Side-chain substitutions in a nanobody designed against a ChrR-like cupin

The target was a ChrR-like cupin domain-containing protein from Actinomycetota: MIPSLEGWEIGRAQGIDWSPWGQEGNARAKVIGSADGYFVALVEADAGYRGTPHEHKYAEFFYLLAGQIRNQGQVLAAGDGYAAAAGSTHEDFEALTPSTYLSIFKI

The starting binder was a nanobody (VHH) of 117 residues: QLQLVESGGGLVQAGGSLRLSCTASGSSIFMGWFRQGPGKEREFVASIFSNGRSTYYVDSVKGRFTISRDNAKNTLYLQMNSLKSEDTAVYYCAAWNDQYNEEDFHWGKGTRVTVSS

The two are predicted to dock like this:
Amino acid sequence: MIPSLEGWEIGRAQGIDWSPWGQEGNARAKVIGSADGYFVALVEADAGYRGTPHEHKYAEFFYLLAGQIRNQGQVLAAGDGYAAAAGSTHEDFEALTPSTYLSIFKI
Amino acid sequence: QLQLVESGGGLVQAGGSLRLSCTASGSSIFMGWFRQGPGKEREFVASIFSNGRSTYYVDSVKGRFTISRDNAKNTLYLQMNSLKSEDTAVYYCAAWNDQYNEEDFHWGKGTRVTVSS
């Protein structure tokens, strides 16, 4: 007997194609899975990629797997991350080097 | 730059079905349908992600509408069953990736759906 996967989405990154991310052709992403309106996106960004400024309607979570990024004036290295509360403003996100990260968010 | 062209709108009797299509000139992580009824604000209907299986629906259409996409053709579909008069609207295709504000999405010109009693 195997455990139930009811309510689960399992994403096998190897079987998911990259799709464009951002507006400048300098990033790509895979949606690994989703639940309750949240998405787990694996993002690969070239140096110089900048995130779109926005306000958070819902909490957002982030974990840097490789590279360096500047987020809200703070430089993060591999192993660093953040959580941003609903109601906060996100206006400064830039990949300083080629970077790979997880972004977990709801729109 | 990304071009979106909807088709499949028309006049249908309540209880009937229609299938909308939207052809895109390229790929995007998120695609979805929005609609604007007479005298109303545009509202979210359904979305689907590039994995082809993560879908979300507004409550009023859940169980009646099915969103799908064919990534090889860059085409998005909306199968609308059990149509009601309140489904009358112009239906818009949208595509986005890291944008959070609807004004920044890529939008089609819309296709009109009229549901008569």
């Amino acid at each position: 007997m195997i455990p139930s996967l009811e309510g689960w989405e399992i994403g096998r990154a190897q079987g998911i194609d990259w799709s464009p991310w951002g507006q400048e052709g300098n990033a790509r992403a895979k949606v690994i899975g989703s639940a309750d309106g949240y998405f787990v996106a694996l993002v690969e960004a070239d140096a110089g990629y900048r995130g779109t400024p926005h306000e958070h309607k819902y909490a957002e979570f982030f974990y840097l797997l490789a590279g360096q990024i500047r987020n809200q004036g703070q430089v993060l290295a591999a192993g660093d991350g953040y959580a941003a509360a609903a109601g906060s403003t996100h206006e400064d996100f830039e990949a300083l080097t080629p970077s790979t990260y997880l972004s977990i968010f709801k729109i | 730059q990304l071009q979106l062209v909807e088709s499949g709108g028309g006049l249908v009797q309540a209880g009937g079905s229609l299938r909308l299509s939207c052809t895109a000139s390229g790929s995007s992580i998120f695609m979805g349908w929005f609609r604007q009824g007479p005298g109303k604000e545009r509202e979210f209907v359904a979305s689907i992600f590039s994995n082809g299986r993560s879908t979300y629906y507004v409550d009023s259409v859940k169980g009646r509408f099915t969103i799908s996409r064919d990534n090889a053709k860059n085409t998005l579909y909306l199968q609308m069953n059990s149509l009601k008069s309140e489904d009358t609207a112009v239906y818009y295709c949208a595509a986005w990736n890291d944008q959070y504000n609807e004004e920044d999405f890529h939008w089609g010109k819309g296709t009109r759906v009229t549901v008569s009693s």

The site combined strands bearing target Val31, Phe39, His54 and Phe105 with loops bearing Glu9, Trp21, Gly22 and Ile107, so it offered both nonpolar surface and hydrogen-bonding partners. The starting nanobody met it with Ile29, Phe30, Phe49, Ser54, Tyr56 and the CDR3 loop from Trp96 to Tyr100. Numbering is sequential along each chain and follows no antibody scheme.

All structures and binding outcomes here were computed, and none was measured. Each variant was made from, and compared with, the best design so far, called the parent.

1. Serine 54 to tyrosine with aspartate 98 to glutamate: a probable impairment of binding. In the parent, Ser54 hydrogen-bonded to target Glu9, while Asp98 lay against target Trp21 and Gly22 and bonded to Tyr49. The variant could not be placed reliably, so its contacts were unknown. The longer side chains may have spoiled those bonds.

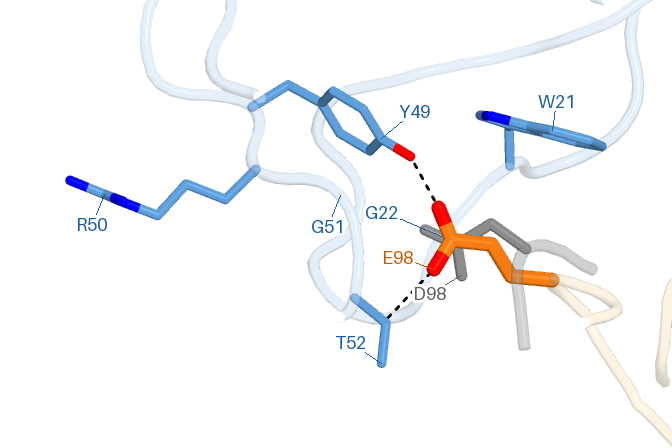
Aspartate 98 to glutamate near target Trp21, Gly22 and Tyr49, with the old side chain gray, the new one orange and target residues blue. These views use one predicted model apiece and draw its polar contacts as dashes; the text counts only contacts that most of the models share.

2. The variant with asparagine 97 to proline and aspartate 98 to tyrosine was predicted to bind worse. Asn97 had rested on target Trp21 and hydrogen-bonded to the backbone of Gly22. Proline cannot donate a hydrogen bond, but with no dependable model of the complex and Asp98 also replaced, the cause remained uncertain.

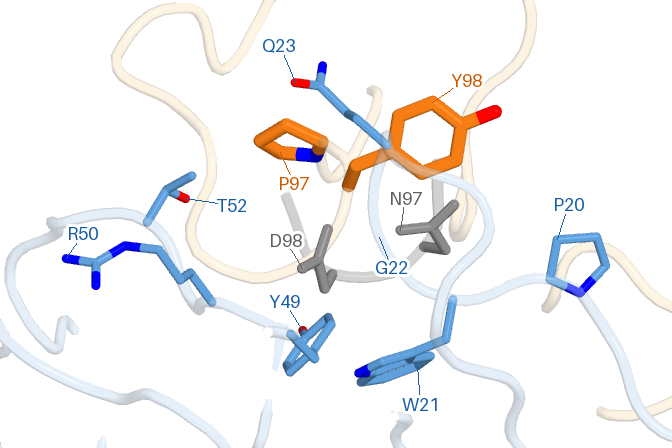
Asparagine 97 to proline and aspartate 98 to tyrosine, beside target Trp21, Gly22 and Tyr49.

3. Upon substitution of arginine 53 to methionine and glutamine 99 to asparagine, the complex was predicted to form about as readily. Either residue at 53 only grazed target Glu9. Asn99 reached target Glu60 and Phe105, whereas Gln99 had made little contact, yet this brought no evident gain. The starting design remained the parent.

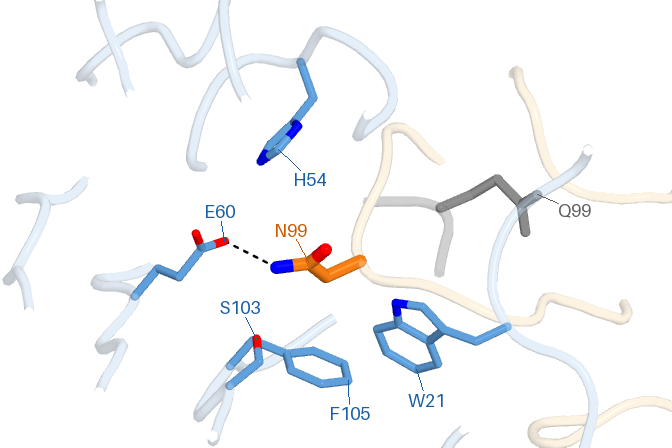
Glutamine 99 to asparagine near target Glu60 and Phe105, with the old binder laid onto the new pose.

4. For tyrosine 100 to serine, the computed consequence was better binding. Tyr100 had covered target His54 and Phe105, whereas Ser100 touched Thr52. Binder Gln99 now lay against target Trp21, His54 and Phe105 and hydrogen-bonded to Glu60 and Ser103. Removing the ring seemingly admitted a neighbor better suited to this partly polar patch. The variant became the parent.

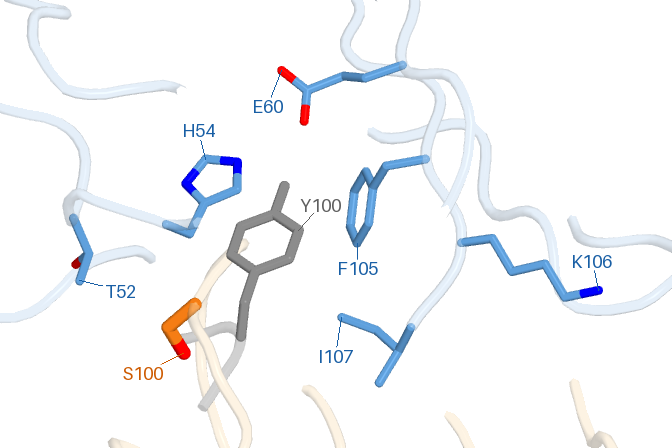
Tyrosine 100 to serine, with target Thr52, His54 and Phe105.

5. With phenylalanine 49 to methionine, glutamine 99 to tryptophan and asparagine 101 to histidine, predicted affinity was far lower than the parent's. Met49 kept contact with target Val31. Trp99 lay on target His54 and Phe105 but lacked glutamine's hydrogen bonds, and His101 lost the bond from Asn101 to the target Glu55 backbone. Added bulk apparently did not make up for the polar contacts.

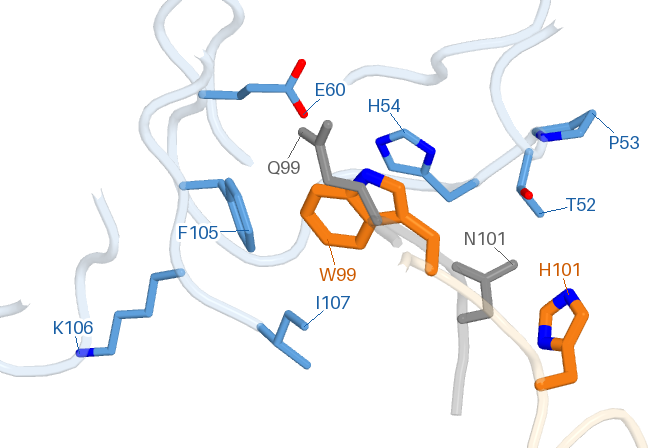
Glutamine 99 to tryptophan and asparagine 101 to histidine, near target His54, Glu60 and Phe105.

6. Serine 100 to arginine appeared to improve modelled binding. Where serine had touched target Thr52, arginine stretched along His54 and Phe105, formed a salt bridge with Glu60 and hydrogen-bonded to Ser103, taking over the patch from binder Gln99. A long chain with a positive tip plausibly suited aromatic rings beside a carboxylate. Arg100 was carried forward.

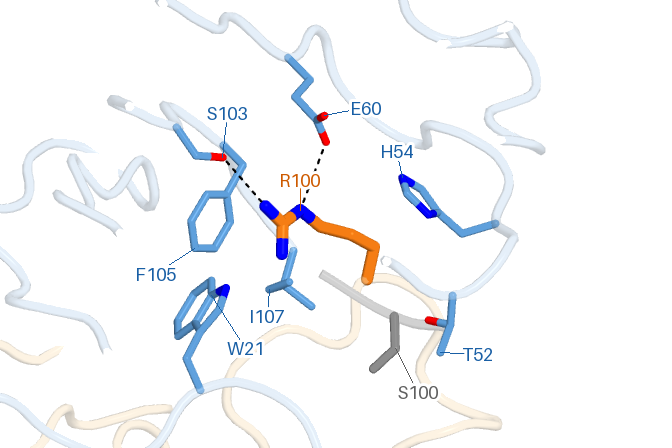
Serine 100 to arginine, with target His54, Glu60, Ser103 and Phe105.

7. Glutamine 99 to proline: a large predicted impairment. In this parent Gln99 only brushed target Gln23, Thr52 and Ile107, so its contacts hardly explained the loss, and the variant yielded no trustworthy binding geometry. Proline restricts the backbone and may have disfavored the loop shape this parent used.

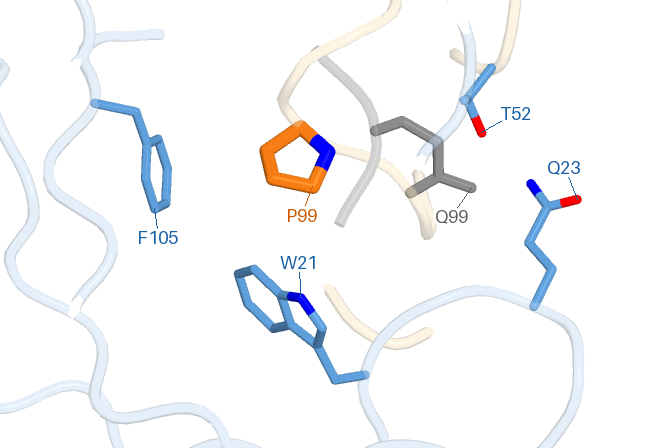
Glutamine 99 to proline, near target Trp21, Gln23 and Thr52.

8. The variant with glutamine 99 to proline and aspartate 104 to valine was expected to bind far worse. Both original residues had been marginal to the interface. Pro99 now met target Trp21, Phe105 and Ile107, and Val104 met Gln23, but binder Asp98 left target Trp21 and Gly22, and binder Phe30 left Val31. The new packing seemingly came at the expense of the old.

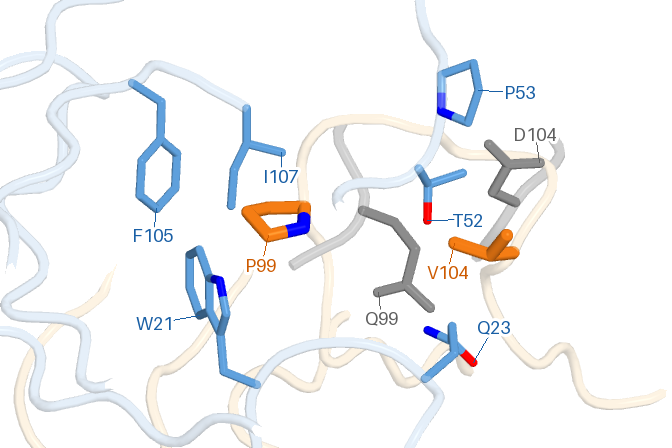
Glutamine 99 to proline and aspartate 104 to valine, with target Trp21, Gln23, Phe105 and Ile107.

9. Upon substitution of isoleucine 29 to leucine, aspartate 98 to serine and asparagine 101 to serine, the modelled complex formed far less readily. Leu29 kept the contacts with target Ser19 and Trp21. Ser98 lost target Gly22 and the bond to Tyr49, and Ser101 lost the bond to the target Glu55 backbone. The serines may have been too short, although no substitution was isolated.

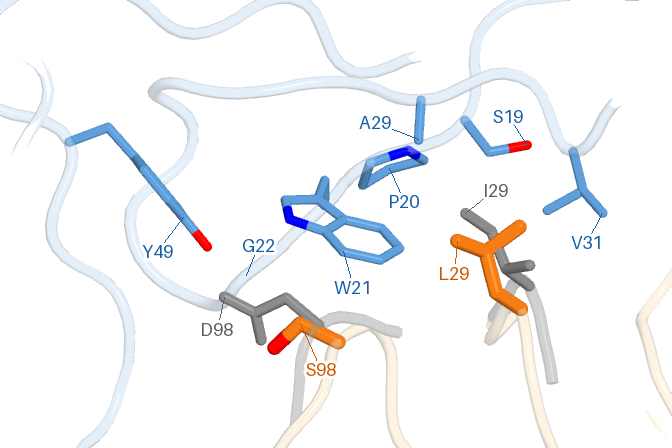
Isoleucine 29 to leucine and aspartate 98 to serine, beside target Ser19, Trp21 and Tyr49.

10. For tyrosine 56 to glutamine, asparagine 97 to alanine and arginine 100 to tyrosine, the computed consequence was much weaker binding. Gln56 kept target Gly37 but lost Asp36 and Lys106, and Ala97 scarcely reached target Trp21 or Gly22. Tyr100 turned toward target Gln23 and Thr52, giving up the Glu60 salt bridge. Any of these losses could have contributed.

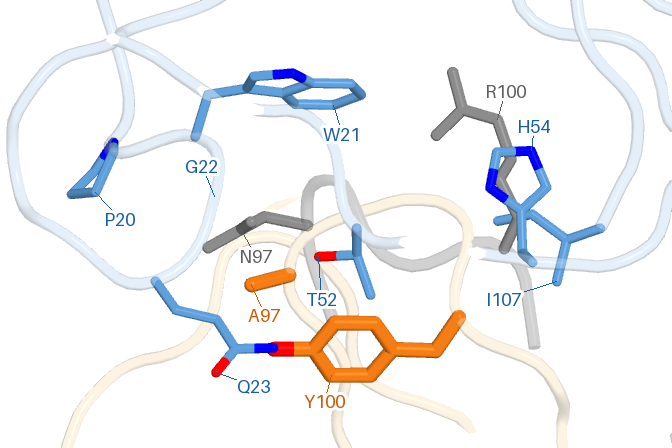
Asparagine 97 to alanine and arginine 100 to tyrosine, with target Trp21, Gly22, Gln23 and Thr52.

11. With aspartate 104 to valine alone, predicted affinity was far lower. Asp104 had merely skirted target Thr52, and valine settled against it and Gln23. Elsewhere, binder Asn97 lost a bond to target Gly22, Asp98 left target Trp21, and Arg100 approached the like charge of target Lys57. The harm thus seemed to spread through the loop.

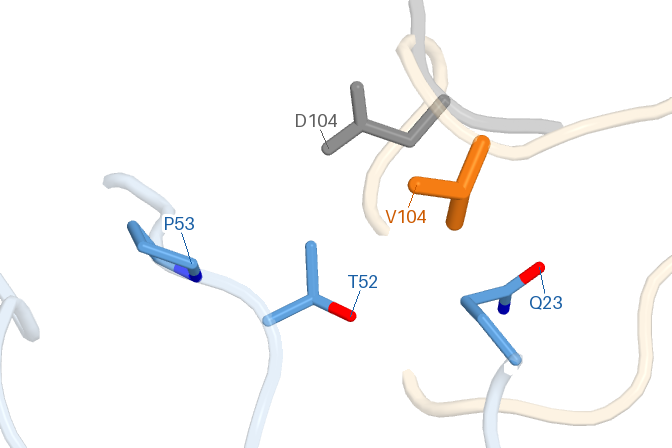
Aspartate 104 to valine, near target Gln23, Thr52 and Pro53.

12. Aspartate 98 to arginine appeared to impair modelled binding. Arg98 kept target Trp21 and Gly22, lost the Tyr49 bond, and gained Phe105 and a salt bridge with Glu60. However, the nanobody shifted, and its Phe30 came away from target Trp21, Val31 and Phe39. Drawing another arginine toward Glu60 may have cost more than it returned.

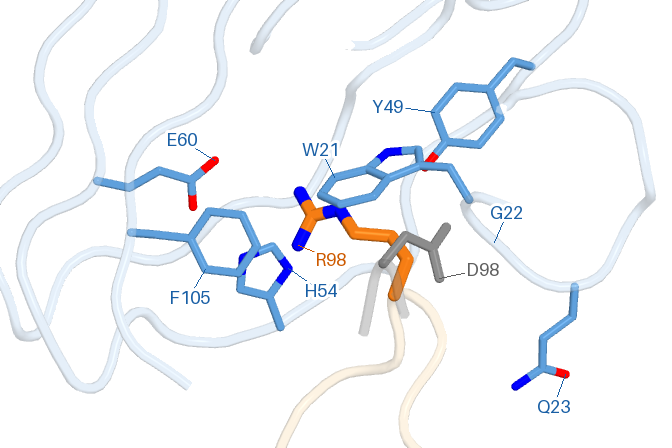
Aspartate 98 to arginine, with target Trp21, Tyr49, Glu60 and Phe105.

13. Phenylalanine 30 to tyrosine with tryptophan 96 to glycine: a predicted improvement. Phe30 had contacted target Trp21, Val31, Phe39 and Phe105. Tyr30 instead lay on Ile107, the former partner of binder Trp96, while Gly96 made no lasting contact. Binder Phe49 also reached Ile107, Ser50 bonded to target Ser19, and Gln99 returned to target Trp21. Removing the indole may have let the surfaces resettle, but the two effects were not separated. Both substitutions were carried forward.

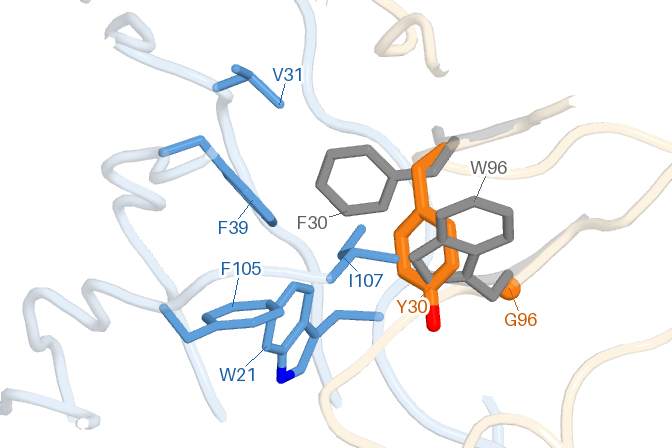
Phenylalanine 30 to tyrosine and tryptophan 96 to glycine, among target Trp21, Val31, Phe39, Phe105 and Ile107.

14. The variant with isoleucine 29 to leucine, tyrosine 30 to phenylalanine and aspartate 98 to isoleucine was predicted to bind about equally. Positions 29 and 30 kept their partners. Ile98 exchanged target Gly22 and a bond to Thr52 for Phe39 and Phe105, while binder Gln99 lost target Trp21, His54 and Glu60. Gains and losses may have cancelled, and the parent was retained.

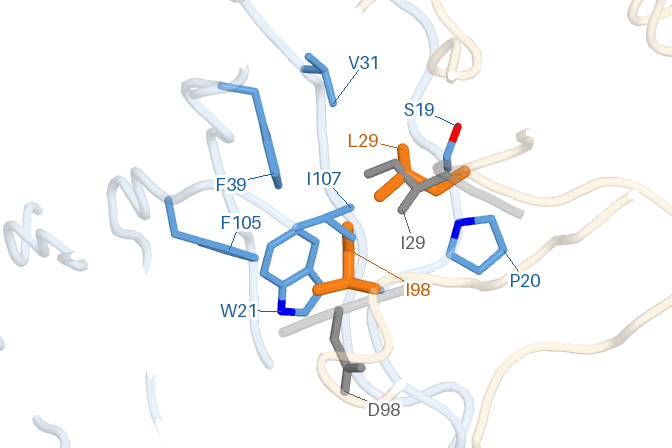
Isoleucine 29 to leucine and aspartate 98 to isoleucine, with target Trp21, Val31, Phe39 and Phe105.

15. Upon substitution of aspartate 104 to valine in this newer parent, the complex was predicted to form far less readily. Neither residue steadily touched the target, so direct contacts offered no explanation. Among other shifts, binder Asp98 lost target Gly22 and Thr52, and Gln99 lost target His54. Aspartate may have supported the loop in a way that branched, nonpolar valine could not.

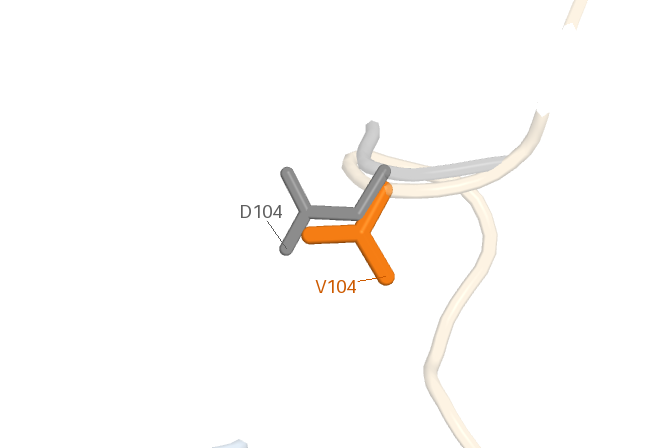
Aspartate 104 to valine, with no target residue close enough to be drawn.

16. For aspartate 98 to proline, glutamine 99 to proline and asparagine 101 to histidine, the computed consequence was better binding. Hydrogen bonds to target Thr52 and Ser103 gave way to packing, Pro98 against target Trp21 and Phe105 and Pro99 against Ile107. His101 lay on target Thr52 and His54 and bonded to the backbone of Pro53 instead of Glu55. The prolines may have stiffened a complementary loop shape. Pro99 had fared badly before, so its effect presumably depended on neighbors such as Gly96 and Pro98. This variant became the parent.

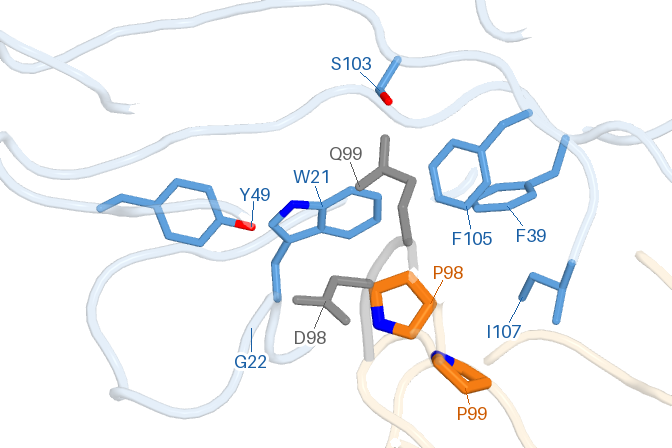
Aspartate 98 to proline and glutamine 99 to proline, beside target Trp21, Phe105 and Ile107.

17. With isoleucine 29 to leucine, proline 99 to glutamate and histidine 101 to serine, predicted affinity was much lower. Leu29 lost target Ser19, and Ser101 held none of histidine's contacts. Glu99 traded target Ile107 for Trp21, Phe105 and a bond to Tyr49, while binder Asn97 lost its backbone bond to target Gly22. Leu29 had been tolerated in variant 14, making the CDR3 substitutions the likelier causes.

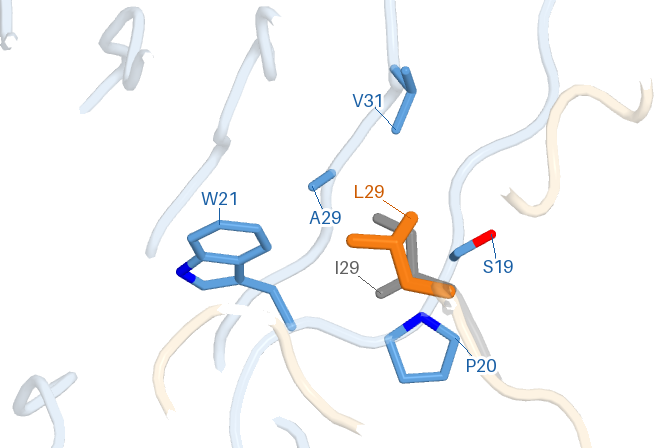
Isoleucine 29 to leucine, near target Ser19, Trp21 and Val31.

18. Arginine 53 to phenylalanine with serine 54 to asparagine appeared to impair modelled binding severely. Arg53 had hydrogen-bonded to the backbone of target Ile10, and Ser54 to target Glu9. Phenylalanine has no side-chain donor and asparagine has a different reach, so both bonds were at risk, but no reliable arrangement emerged to confirm their loss.

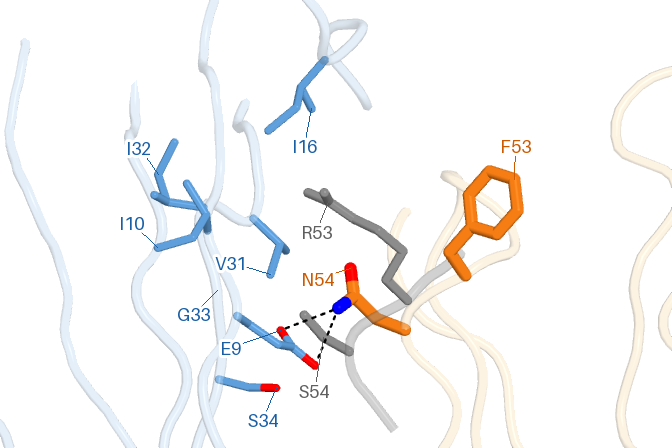
Arginine 53 to phenylalanine and serine 54 to asparagine, with target Glu9 and Ile10.

19. Serine 50 to histidine: a predicted impairment. Histidine still touched target Ser19 but lacked serine's hydrogen bond to it. Binder Ile29 gained contacts nearby, while Pro98 left target Phe105 and His101 lost its bond to target Pro53. The larger ring may have nudged CDR3 out of place, and the parent was kept.

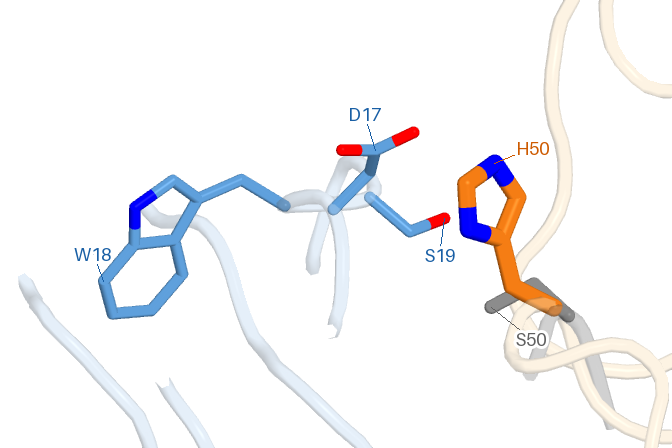
Serine 50 to histidine, beside target Asp17, Trp18 and Ser19.

The best design overall was variant 16: QLQLVESGGGLVQAGGSLRLSCTASGSSIYMGWFRQGPGKEREFVASIFSNGRSTYYVDSVKGRFTISRDNAKNTLYLQMNSLKSEDTAVYYCAAGNPPRHEEDFHWGKGTRVTVSS

It differed from the start by Tyr30, Gly96, Pro98, Pro99, Arg100 and His101. It was predicted to bind far better than the starting nanobody, and its interface was modelled with confidence.

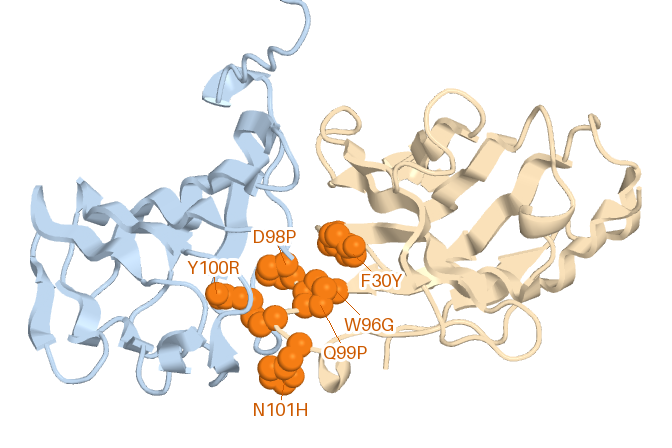
The whole final complex, with the target pale blue, the binder pale orange and side chains that differ from the start as orange spheres.

The predictions favored a long, positive side chain at binder position 100, lying along target His54 and Phe105 and pairing with Glu60. Single substitutions there ranked arginine above serine and serine above tyrosine. They also favored nonpolar cover for target Trp21, Val31, Phe39, Phe105 and Ile107, supplied by an aliphatic residue at 29, aromatic rings at 30 and 49, and compact prolines at 98 and 99. Tyr30 and Gly96 were supported only as a pair, and the prolines only together with His101.

Around that center, the favored design placed hydrogen-bonding groups at the proper reach: binder Ser50 to target Ser19, Ser54 to target Glu9, and Asn51, Arg53, Asn97 and His101 to the target backbone at Val31, Ile10, Gly22 and Pro53, respectively. Binder Tyr56 covered the target loop at Asp36 and Gly37.

The predictions disfavored histidine at binder position 50, arginine at 98 alongside Arg100, a lone proline at 99 in the Trp96 loop, and valine at 104, even where that position lay off the interface. Variants that shortened 101 to serine or replaced 53 and 54 together also fared poorly. New contacts tended not to help when they displaced those the neighboring residues already made.